Mutating an antibody against a SnoaL-like protein

The target is a SnoaL-like domain-containing protein from Lysobacter: MAAVRSYYSAISAGDYAGAHRLWAGDGSASGQSLEQFANGFADTADVRVHMMEPQPAGGGAAGTQRITVPVTLDTTRRDGSSVQFTGSYTLSRPADGSGDWRIDSADLREVQR

The starting antibody Fv, numbered sequentially along each chain: VH: QVQLVQSGAEVKKPGSSVKVSCKASGGTSDNLVISWVRQAPGQGLEWMGWIMIKYGVTNYAQKFQGRVIITADESSNTAYMELNSLKSEDTAVYYCAKLQLQESSLPGVLAFGPFGIWGQGTMVTVSS VL: DIVLTQTPLSLPVSLGDQASISCRSSQSLLYSKGNTYLHWYLQKPGQSPKLLIYKVSNRASGVPDRFSGSGSGTDFTLKISRVEAEDLGVYFCSQSLSIRSITFGAGTKLELK

The two are predicted to dock like this:
Amino acid sequence: MAAVRSYYSAISAGDYAGAHRLWAGDGSASGQSLEQFANGFADTADVRVHMMEPQPAGGGAAGTQRITVPVTLDTTRRDGSSVQFTGSYTLSRPADGSGDWRIDSADLREVQR
Amino acid sequence: QVQLVQSGAEVKKPGSSVKVSCKASGGTSDNLVISWVRQAPGQGLEWMGWIMIKYGVTNYAQKFQGRVIITADESSNTAYMELNSLKSEDTAVYYCAKLQLQESSLPGVLAFGPFGIWGQGTMVTVSS
Amino acid sequence: DIVLTQTPLSLPVSLGDQASISCRSSQSLLYSKGNTYLHWYLQKPGQSPKLLIYKVSNRASGVPDRFSGSGSGTDFTLKISRVEAEDLGVYFCSQSLSIRSITFGAGTKLELK
């Protein structure tokens, strides 16, 4: 939960470098360079995140701990329109506690109206 | 255009493991997502998992969690699928396929399109 | 997991016939406006599957215009306007809505009467 909160706090502060680094592989798991990542927020005026109880997740390498954090996002575009997203973030860390949580992937879709 | 070439057919005994390779060539510098899909004789298609080659990030289908290990070697642009504790019902053709990434509405969110390019398949026969 | 139900499982035809194959999803495959993640593959005997149609109605490169896809939400159809010998094989629908669970229909075998 803390990592997802930190992620959206960094985005809200315009600290896209900080947000990007929260992805595993020093940002590489986002699938985007920092420049591409930052440019992806150009049309976004505001993002609010609501997190639900983390759930255990499988599929990690041996010696890692993985969780899924369900979220709802309320976004506002610069033109004033609103888009809501629902889904989850998958996070991992070394099981021995030697490192912090990082974002492995995000599985989100628009809530259609 | 990317091409996917897989390692050759294998005959294995129950209880052993198999490791199938999938080399991507003709390549793009893009973030390559390789998926593994199997097909038992006369059966349909069954997704096993995917890997982002560049970062080693994986996801496995629940059915295979604990038995499958998907790895990659970025320098050779090759993905590997290892299936452990083989049983006769693991007899199948194992395909690798490239997942096409789609534009998403949010930075960092993965959106998967279709399996755009498939390897030739690797027959794995498990018999005593 | 999202279940895809294909009908019919076997479709005998004569060359030149129109063919129609249905795929029904246990839940909506709408990802975002204009993006529904339902795809069709053709597997000819002894070959790997090949992409035929992606995101409901978009033909893959090199696919003849006698193939068309339609549908929305949970109900999808693949049509072949005039079946040719090269069209024979097994057709699979597939969904990629979630990065954690990709599923396929059981297949429809298009075969000569």
């Amino acid at each position: 939960m803390a990592a997802v909160r930190s992620y959206y706090s960094a985005i809200s502060a315009g600290d896209y470098a900080g947000a990007h680094r929260l992805w595993a592989g020093d940002g590489s798991a986002s699938g985007q360079s920092l420049e591409q990542f930052a440019n992806g927020f150009a049309d976004t005026a505001d993002v609010r995140v609501h997190m639900m109880e983390p759930q255990p997740a499988g599929g990690g390498a041996a010696g890692t701990q993985r969780i899924t954090v369900p979220v709802t996002l309320d976004t506002t575009r610069r033109d004033g329109s609103s888009v809501q997203f629902t889904g989850s973030y998958t996070l991992s860390r070394p099981a021995d506690g030697s490192g912090d949580w990082r974002i492995d992937s995000a599985d989100l879709r628009e809530v259609q109206r | 255009q990317v091409q996917l070439v897989q390692s050759g057919a294998e005959v294995k005994k129950p209880g052993s493991s198999v490791k199938v390779s999938c080399k991507a060539s003709g390549g793009t510098s893009d973030n390559l997502v390789i998926s593994w899909v199997r097909q038992a004789p006369g059966q349909g298609l069954e997704w096993m998992g995917w890997i982002m080659i560049k970062y080693g990030v994986t996801n496995y289908a629940q059915k295979f969690q604990g038995r499958v290990i998907i790895t990659a070697d970025e320098s050779s642009n090759t993905a590997y699928m290892e299936l452990n504790s083989l049983k006769s019902e693991d007899t199948a053709v194992y395909y690798c396929a490239k997942l096409q990434l789609q534009e998403s509405s949010l930075p960092g969110v993965l959106a998967f399109g279709p399996f755009g390019i498939w390897g030739q398949g690797t027959m794995v026969t498990v018999s005593s | 997991d999202i279940v895809l139900t294909q009908t019919p499982l076997s479709l005998p035809v004569s060359l030149g016939d129109q063919a129609s194959i249905s795929c029904r999803s246990s839940q909506s495959l709408l990802y975002s406006k204009g993006n529904t993640y339902l795809h069709w593959y053709l597997q000819k005997p002894g070959q790997s599957p090949k992409l035929l149609i992606y995101k409901v109605s978009n033909r893959a490169s090199g696919v003849p215009d006698r193939f068309s896809g339609s549908g929305s939400g949970t109900d999808f159809t693949l049509k072949i306007s005039r079946v040719e010998a090269e069209d024979l094989g097994v057709y699979f629908c597939s969904q990629s809505l979630s990065i954690r669970s990709i599923t396929f229909g059981a297949g429809t075998k298009l075969e000569l009467k």

All the structures and outcomes here are model predictions, and none comes from an experiment.

1. We begin with heavy-chain S to D at position 105 and G to N at 108, plus light-chain S to T at 32 and I to Y at 99. This variant is predicted to bind far worse, with no reliable pose. In the parent sequence, heavy-chain S105 and the G108 backbone, both in CDR-H3, hydrogen-bond to target E110 and Q32 respectively. Aspartate could repel E110, but we cannot single out one mutation.

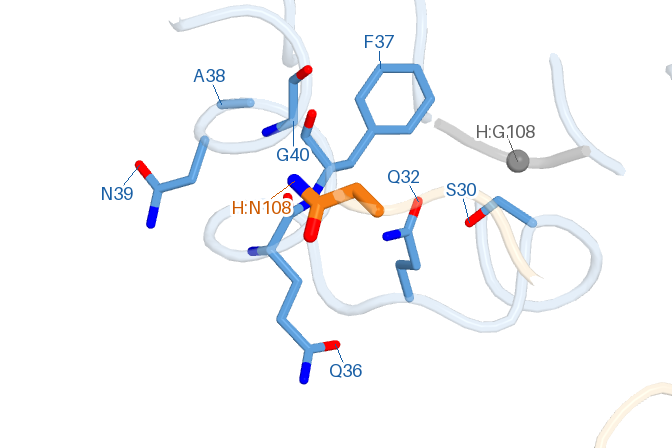
Heavy-chain G to N at position 108, overlaid on the parent pose near target Q32 and F37, with the old side chain gray, the new one orange and target residues blue. Only one of the repeated predictions is pictured each time, with dashes for its possible hydrogen bonds; the text follows the consensus of the predictions, so the two can differ.

2. Next comes light-chain L to V at position 30, in CDR-L1, which ranks level with the parent. The shorter side chain still rests against target Q112. Elsewhere, a backbone hydrogen bond from light-chain I99 to target D107 disappears at no apparent cost. We keep the parent.

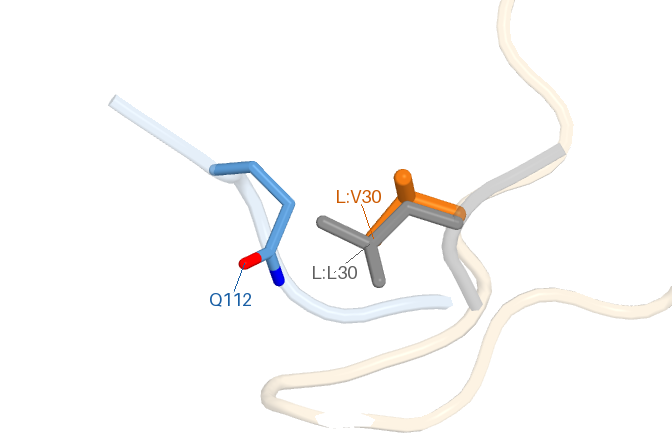
Light-chain L to V at position 30, beside target Q112.

3. Now take heavy-chain T to R at position 58, N to Q at 59 and L to G at 106, with light-chain L to M at 97. The variant scores far below the parent and cannot be placed with confidence. Heavy-chain L106 normally lies against target F85 and L108, and glycine has no side chain to cover that hydrophobic patch. That is a plausible cause, though untested alone.

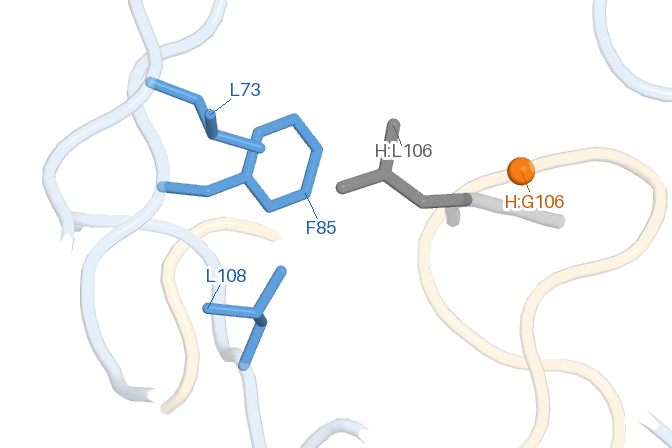
Heavy-chain L to G at position 106, overlaid on the parent pose with target L73, F85 and L108.

4. This variant combines heavy-chain Y to I at position 55 and L to F at 110 with light-chain S to P at 32 and K to R at 33. The set is predicted to be tolerated, without a gain. Heavy-chain I55 still meets target S28 and A29, and light-chain P32 still meets target E110. Heavy-chain F110 loses the backbone pairing with target A106, which therefore seems dispensable here. The parent stays.

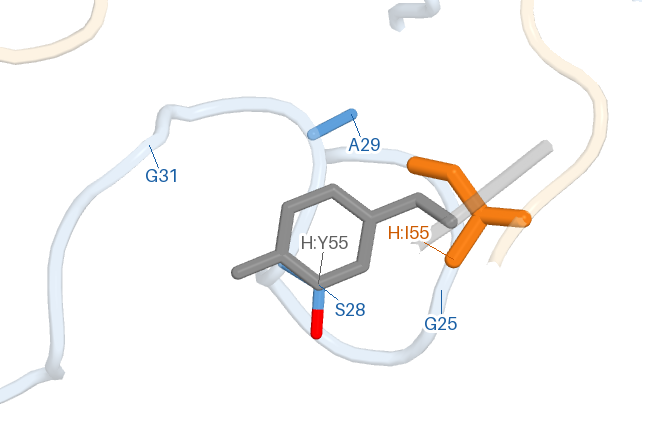
Heavy-chain Y to I at position 55, near target S28 and A29.

5. We try heavy-chain S to F at position 29 and Y to F at 55, with light-chain S to N at 32 and R to S at 100. Together they are predicted to be very damaging, and the pose becomes uncertain. The parent's light-chain R100, in CDR-L3, forms a salt bridge with target D107 and hydrogen-bonds to target S88 and T90. Serine lacks that charge and reach, which may explain the drop.

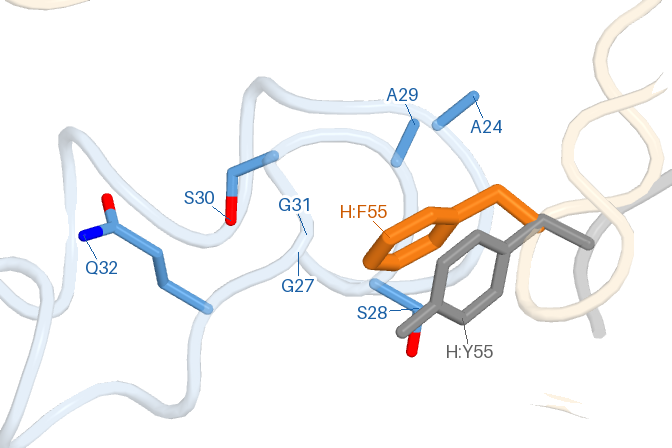
Heavy-chain Y to F at position 55, overlaid on the parent pose near target S28 and A29.

6. Here we mutate heavy-chain P to Y at position 107, G to L at 108 and V to P at 109, plus light-chain S to Y at 98. We expect a much weaker binder, and no dependable pose emerges. In the parent, heavy-chain P107 sits against target F37, G40 and F41, and V109 against target A106 and L108. Moving a proline and replacing a glycine could reshape this whole stretch of CDR-H3.

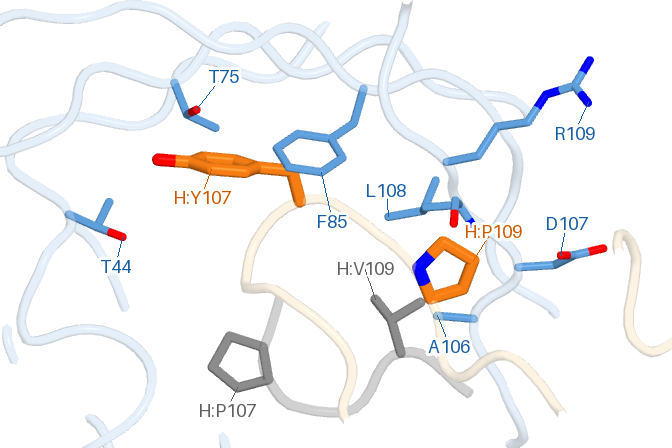
Heavy-chain P to Y at position 107 and V to P at 109, overlaid on the parent pose near target T44, F85 and L108.

7. Light-chain S to N at position 32, on its own, scores about the same as the parent. Either small polar side chain lies against target E110. This mutation alone is thus unlikely to explain variant 5, and the parent is unchanged.

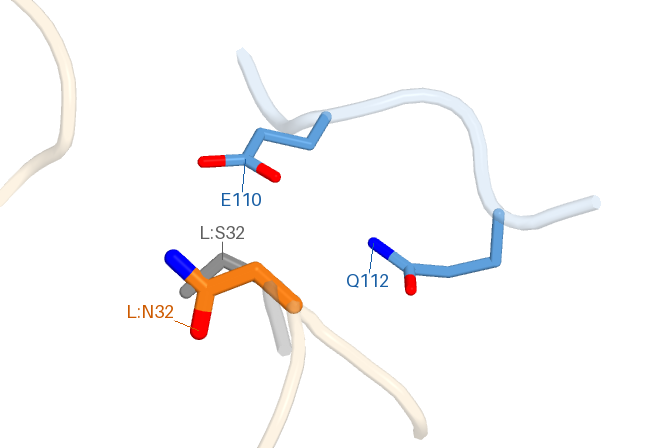
Light-chain S to N at position 32, near target E110 and Q112.

8. With light-chain S to I at position 28, the ranking hardly moves. Serine only grazes target R109, and isoleucine finds no lasting partner. Backbone-mediated hydrogen bonds from heavy-chain Q65 to target G59 and from light-chain Y31 to target E110 drop out without a clear penalty. We leave this mutation behind.

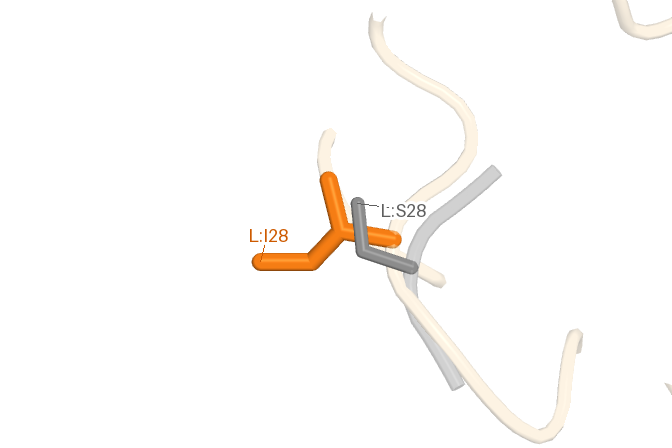
Light-chain S to I at position 28, with no target residue near enough to draw.

9. Consider heavy-chain Y to N at position 55 and G to L at 108, with light-chain I to W at 99 and R to N at 100. This variant ranks far worse and has no trustworthy pose. Leucine may crowd the spot where heavy-chain G108 approaches target Q32, while both light-chain mutations alter residues that hold target D107. We cannot separate these effects.

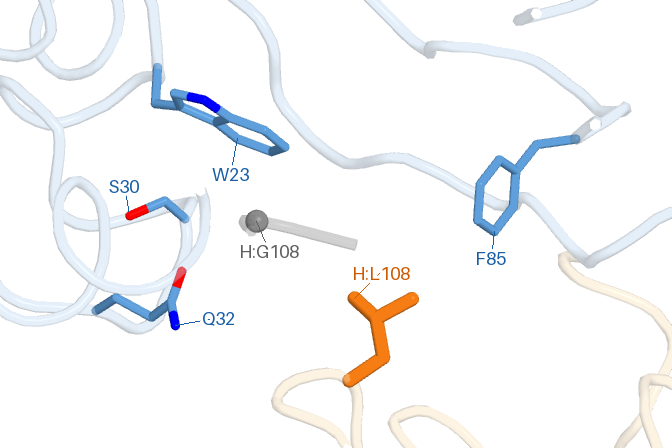
Heavy-chain G to L at position 108, overlaid on the parent pose near target W23, Q32 and F85.

10. We turn to heavy-chain N to Y at position 31, with light-chain S to N at 32, G to D at 34 and I to R at 99. This variant is predicted to bind far better and becomes the parent sequence. In CDR-H1, heavy-chain N31 only brushed target G31. The tyrosine lies across target S28, G31 and Q32 and hydrogen-bonds to the backbone of Q32 and S33. Light-chain R99 keeps isoleucine's contacts with target D107, adding a salt bridge to it, packing against target S105 and a hydrogen bond to the target A106 backbone. Light-chain N32 now hydrogen-bonds to target E110, while D34 has no stable contact. The tyrosine and arginine look the likeliest contributors, but neither is tested alone.

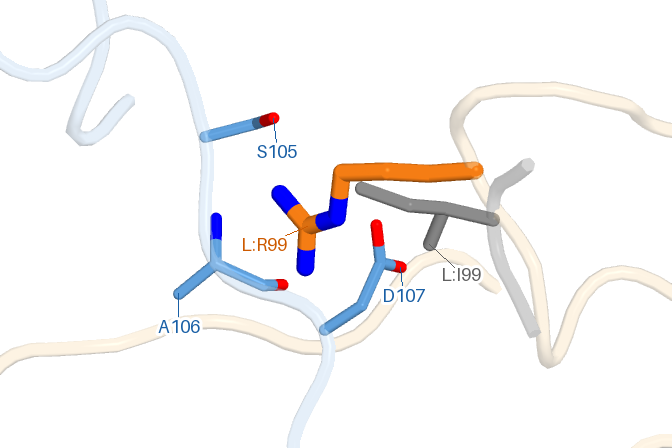
Light-chain I to R at position 99, beside target S105, A106 and D107.

11. On this parent, we make heavy-chain M to L at position 52, S to H at 105 and G to M at 108, plus light-chain Y to L at 31. The variant scores far lower, with its placement unresolved. Light-chain Y31 had lain along target L108 and R109, pairing backbones with E110, and heavy-chain M52 had touched target A29. Disturbing these, or adding bulk to CDR-H3, could be responsible.

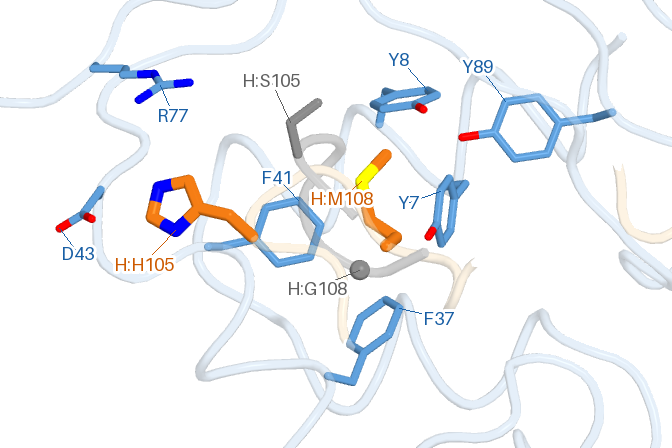
Heavy-chain G to M at position 108 and S to H at 105, with target Y7, F37, F41 and R77.

12. Heavy-chain P to Y at position 107, now alone, is predicted to bind far worse. Proline rests on target F41, whereas tyrosine also reaches target Y8, T44, L73, F85 and their neighbors, and hydrogen-bonds to the target Y7 backbone. Yet heavy-chain Y31 and K54 let go of target S28, and heavy-chain N59 loses its hydrogen bond to target R66. Perhaps the large ring shifts the antibody, or the loop needs proline's rigidity.

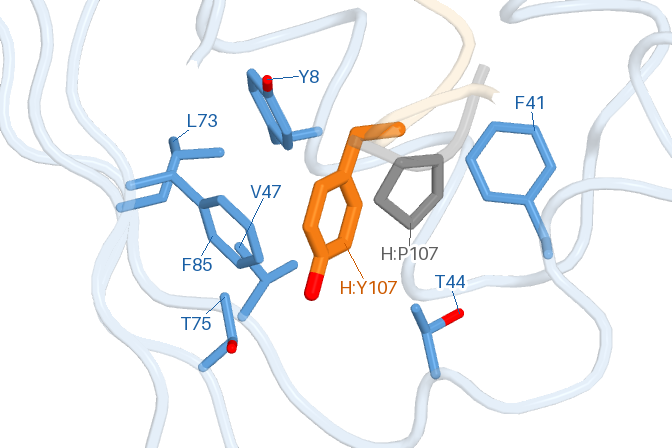
Heavy-chain P to Y at position 107, among target Y8, F41, T44, L73 and F85.

13. We next combine heavy-chain L to I at position 101, G to S at 108 and L to T at 110 with light-chain R to K at 100. A much weaker binder is expected, and its pose is unreliable. In the parent, heavy-chain L110 covers target G31 and Q32, and light-chain R100 hydrogen-bonds to target T90. Every replacement of heavy-chain G108 so far accompanies a large drop, hinting at a need for glycine's size or flexibility, but always amid other mutations.

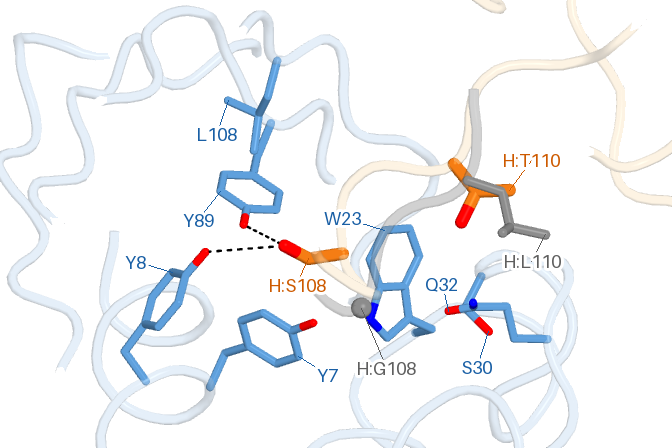
Heavy-chain G to S at position 108 and L to T at 110, near target W23, S30, Q32 and L108.

14. Heavy-chain Y to F at position 55, in CDR-H2, is predicted to be neutral by itself. The ring stays against target G25 and also touches A24, so the hydroxyl appears unnecessary. We retain tyrosine.

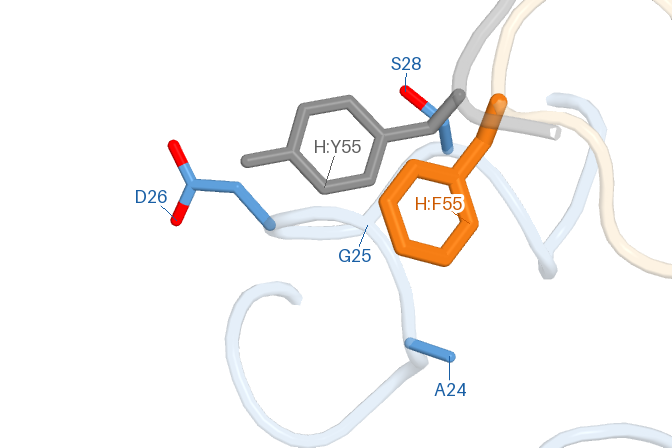
Heavy-chain Y to F at position 55, beside target A24 and G25.

15. Light-chain R to K at position 99 ranks far better and becomes the parent sequence. Lysine keeps the hydrogen bonds to target A106 and D107 and still lies against D107. The salt bridge and the contact with target S105 go, as does the hydrogen bond from light-chain R100 to target T90. A slimmer positive side chain may fit more easily, but the contacts do not explain the gain.

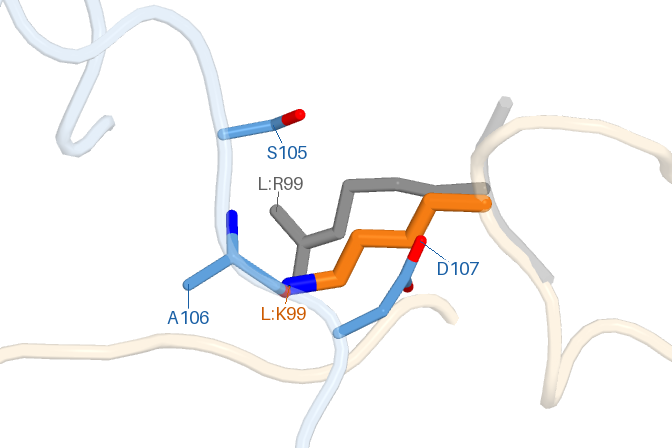
Light-chain R to K at position 99, beside target S105, A106 and D107.

Variant 15 is the best overall and is predicted to bind far better than the start, with a confidently modelled interface. It carries heavy-chain Y31 and light-chain N32, D34 and K99: VH: QVQLVQSGAEVKKPGSSVKVSCKASGGTSDYLVISWVRQAPGQGLEWMGWIMIKYGVTNYAQKFQGRVIITADESSNTAYMELNSLKSEDTAVYYCAKLQLQESSLPGVLAFGPFGIWGQGTMVTVSS VL: DIVLTQTPLSLPVSLGDQASISCRSSQSLLYNKDNTYLHWYLQKPGQSPKLLIYKVSNRASGVPDRFSGSGSGTDFTLKISRVEAEDLGVYFCSQSLSKRSITFGAGTKLELK

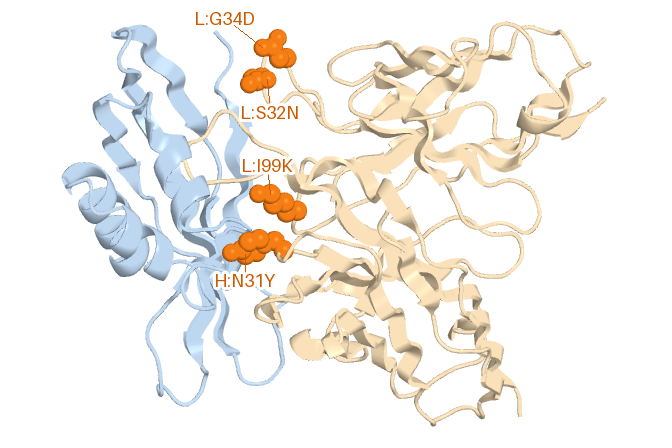
The final complex, with the target pale blue, the antibody pale orange and side chains that differ from the start as orange spheres.

So what does this target want? Along its strand from A106 to E110, the predictions favor lysine over arginine at light-chain 99, beside target D107. They also retain light-chain Y31 against target L108 and R109, and small polar residues near target E110 at heavy-chain 105 and light-chain 32. Around target G31 and Q32, they favor tyrosine at heavy-chain 31, though its evidence comes from a combined variant.

The modelled hydrophobic contacts rest on heavy-chain L106, P107 and V109, facing target F85, F41 and W23 respectively. Heavy-chain 55 accepts either tyrosine or phenylalanine, and light-chain 28 and 30 tolerate the single mutations tried.

The clearest thing the predictions argue against is tyrosine in place of heavy-chain P107, despite its wider contacts. Less firmly, they discourage replacing heavy-chain G108 or light-chain R100, stripping the side chain from heavy-chain L106, or putting an acid opposite target E110.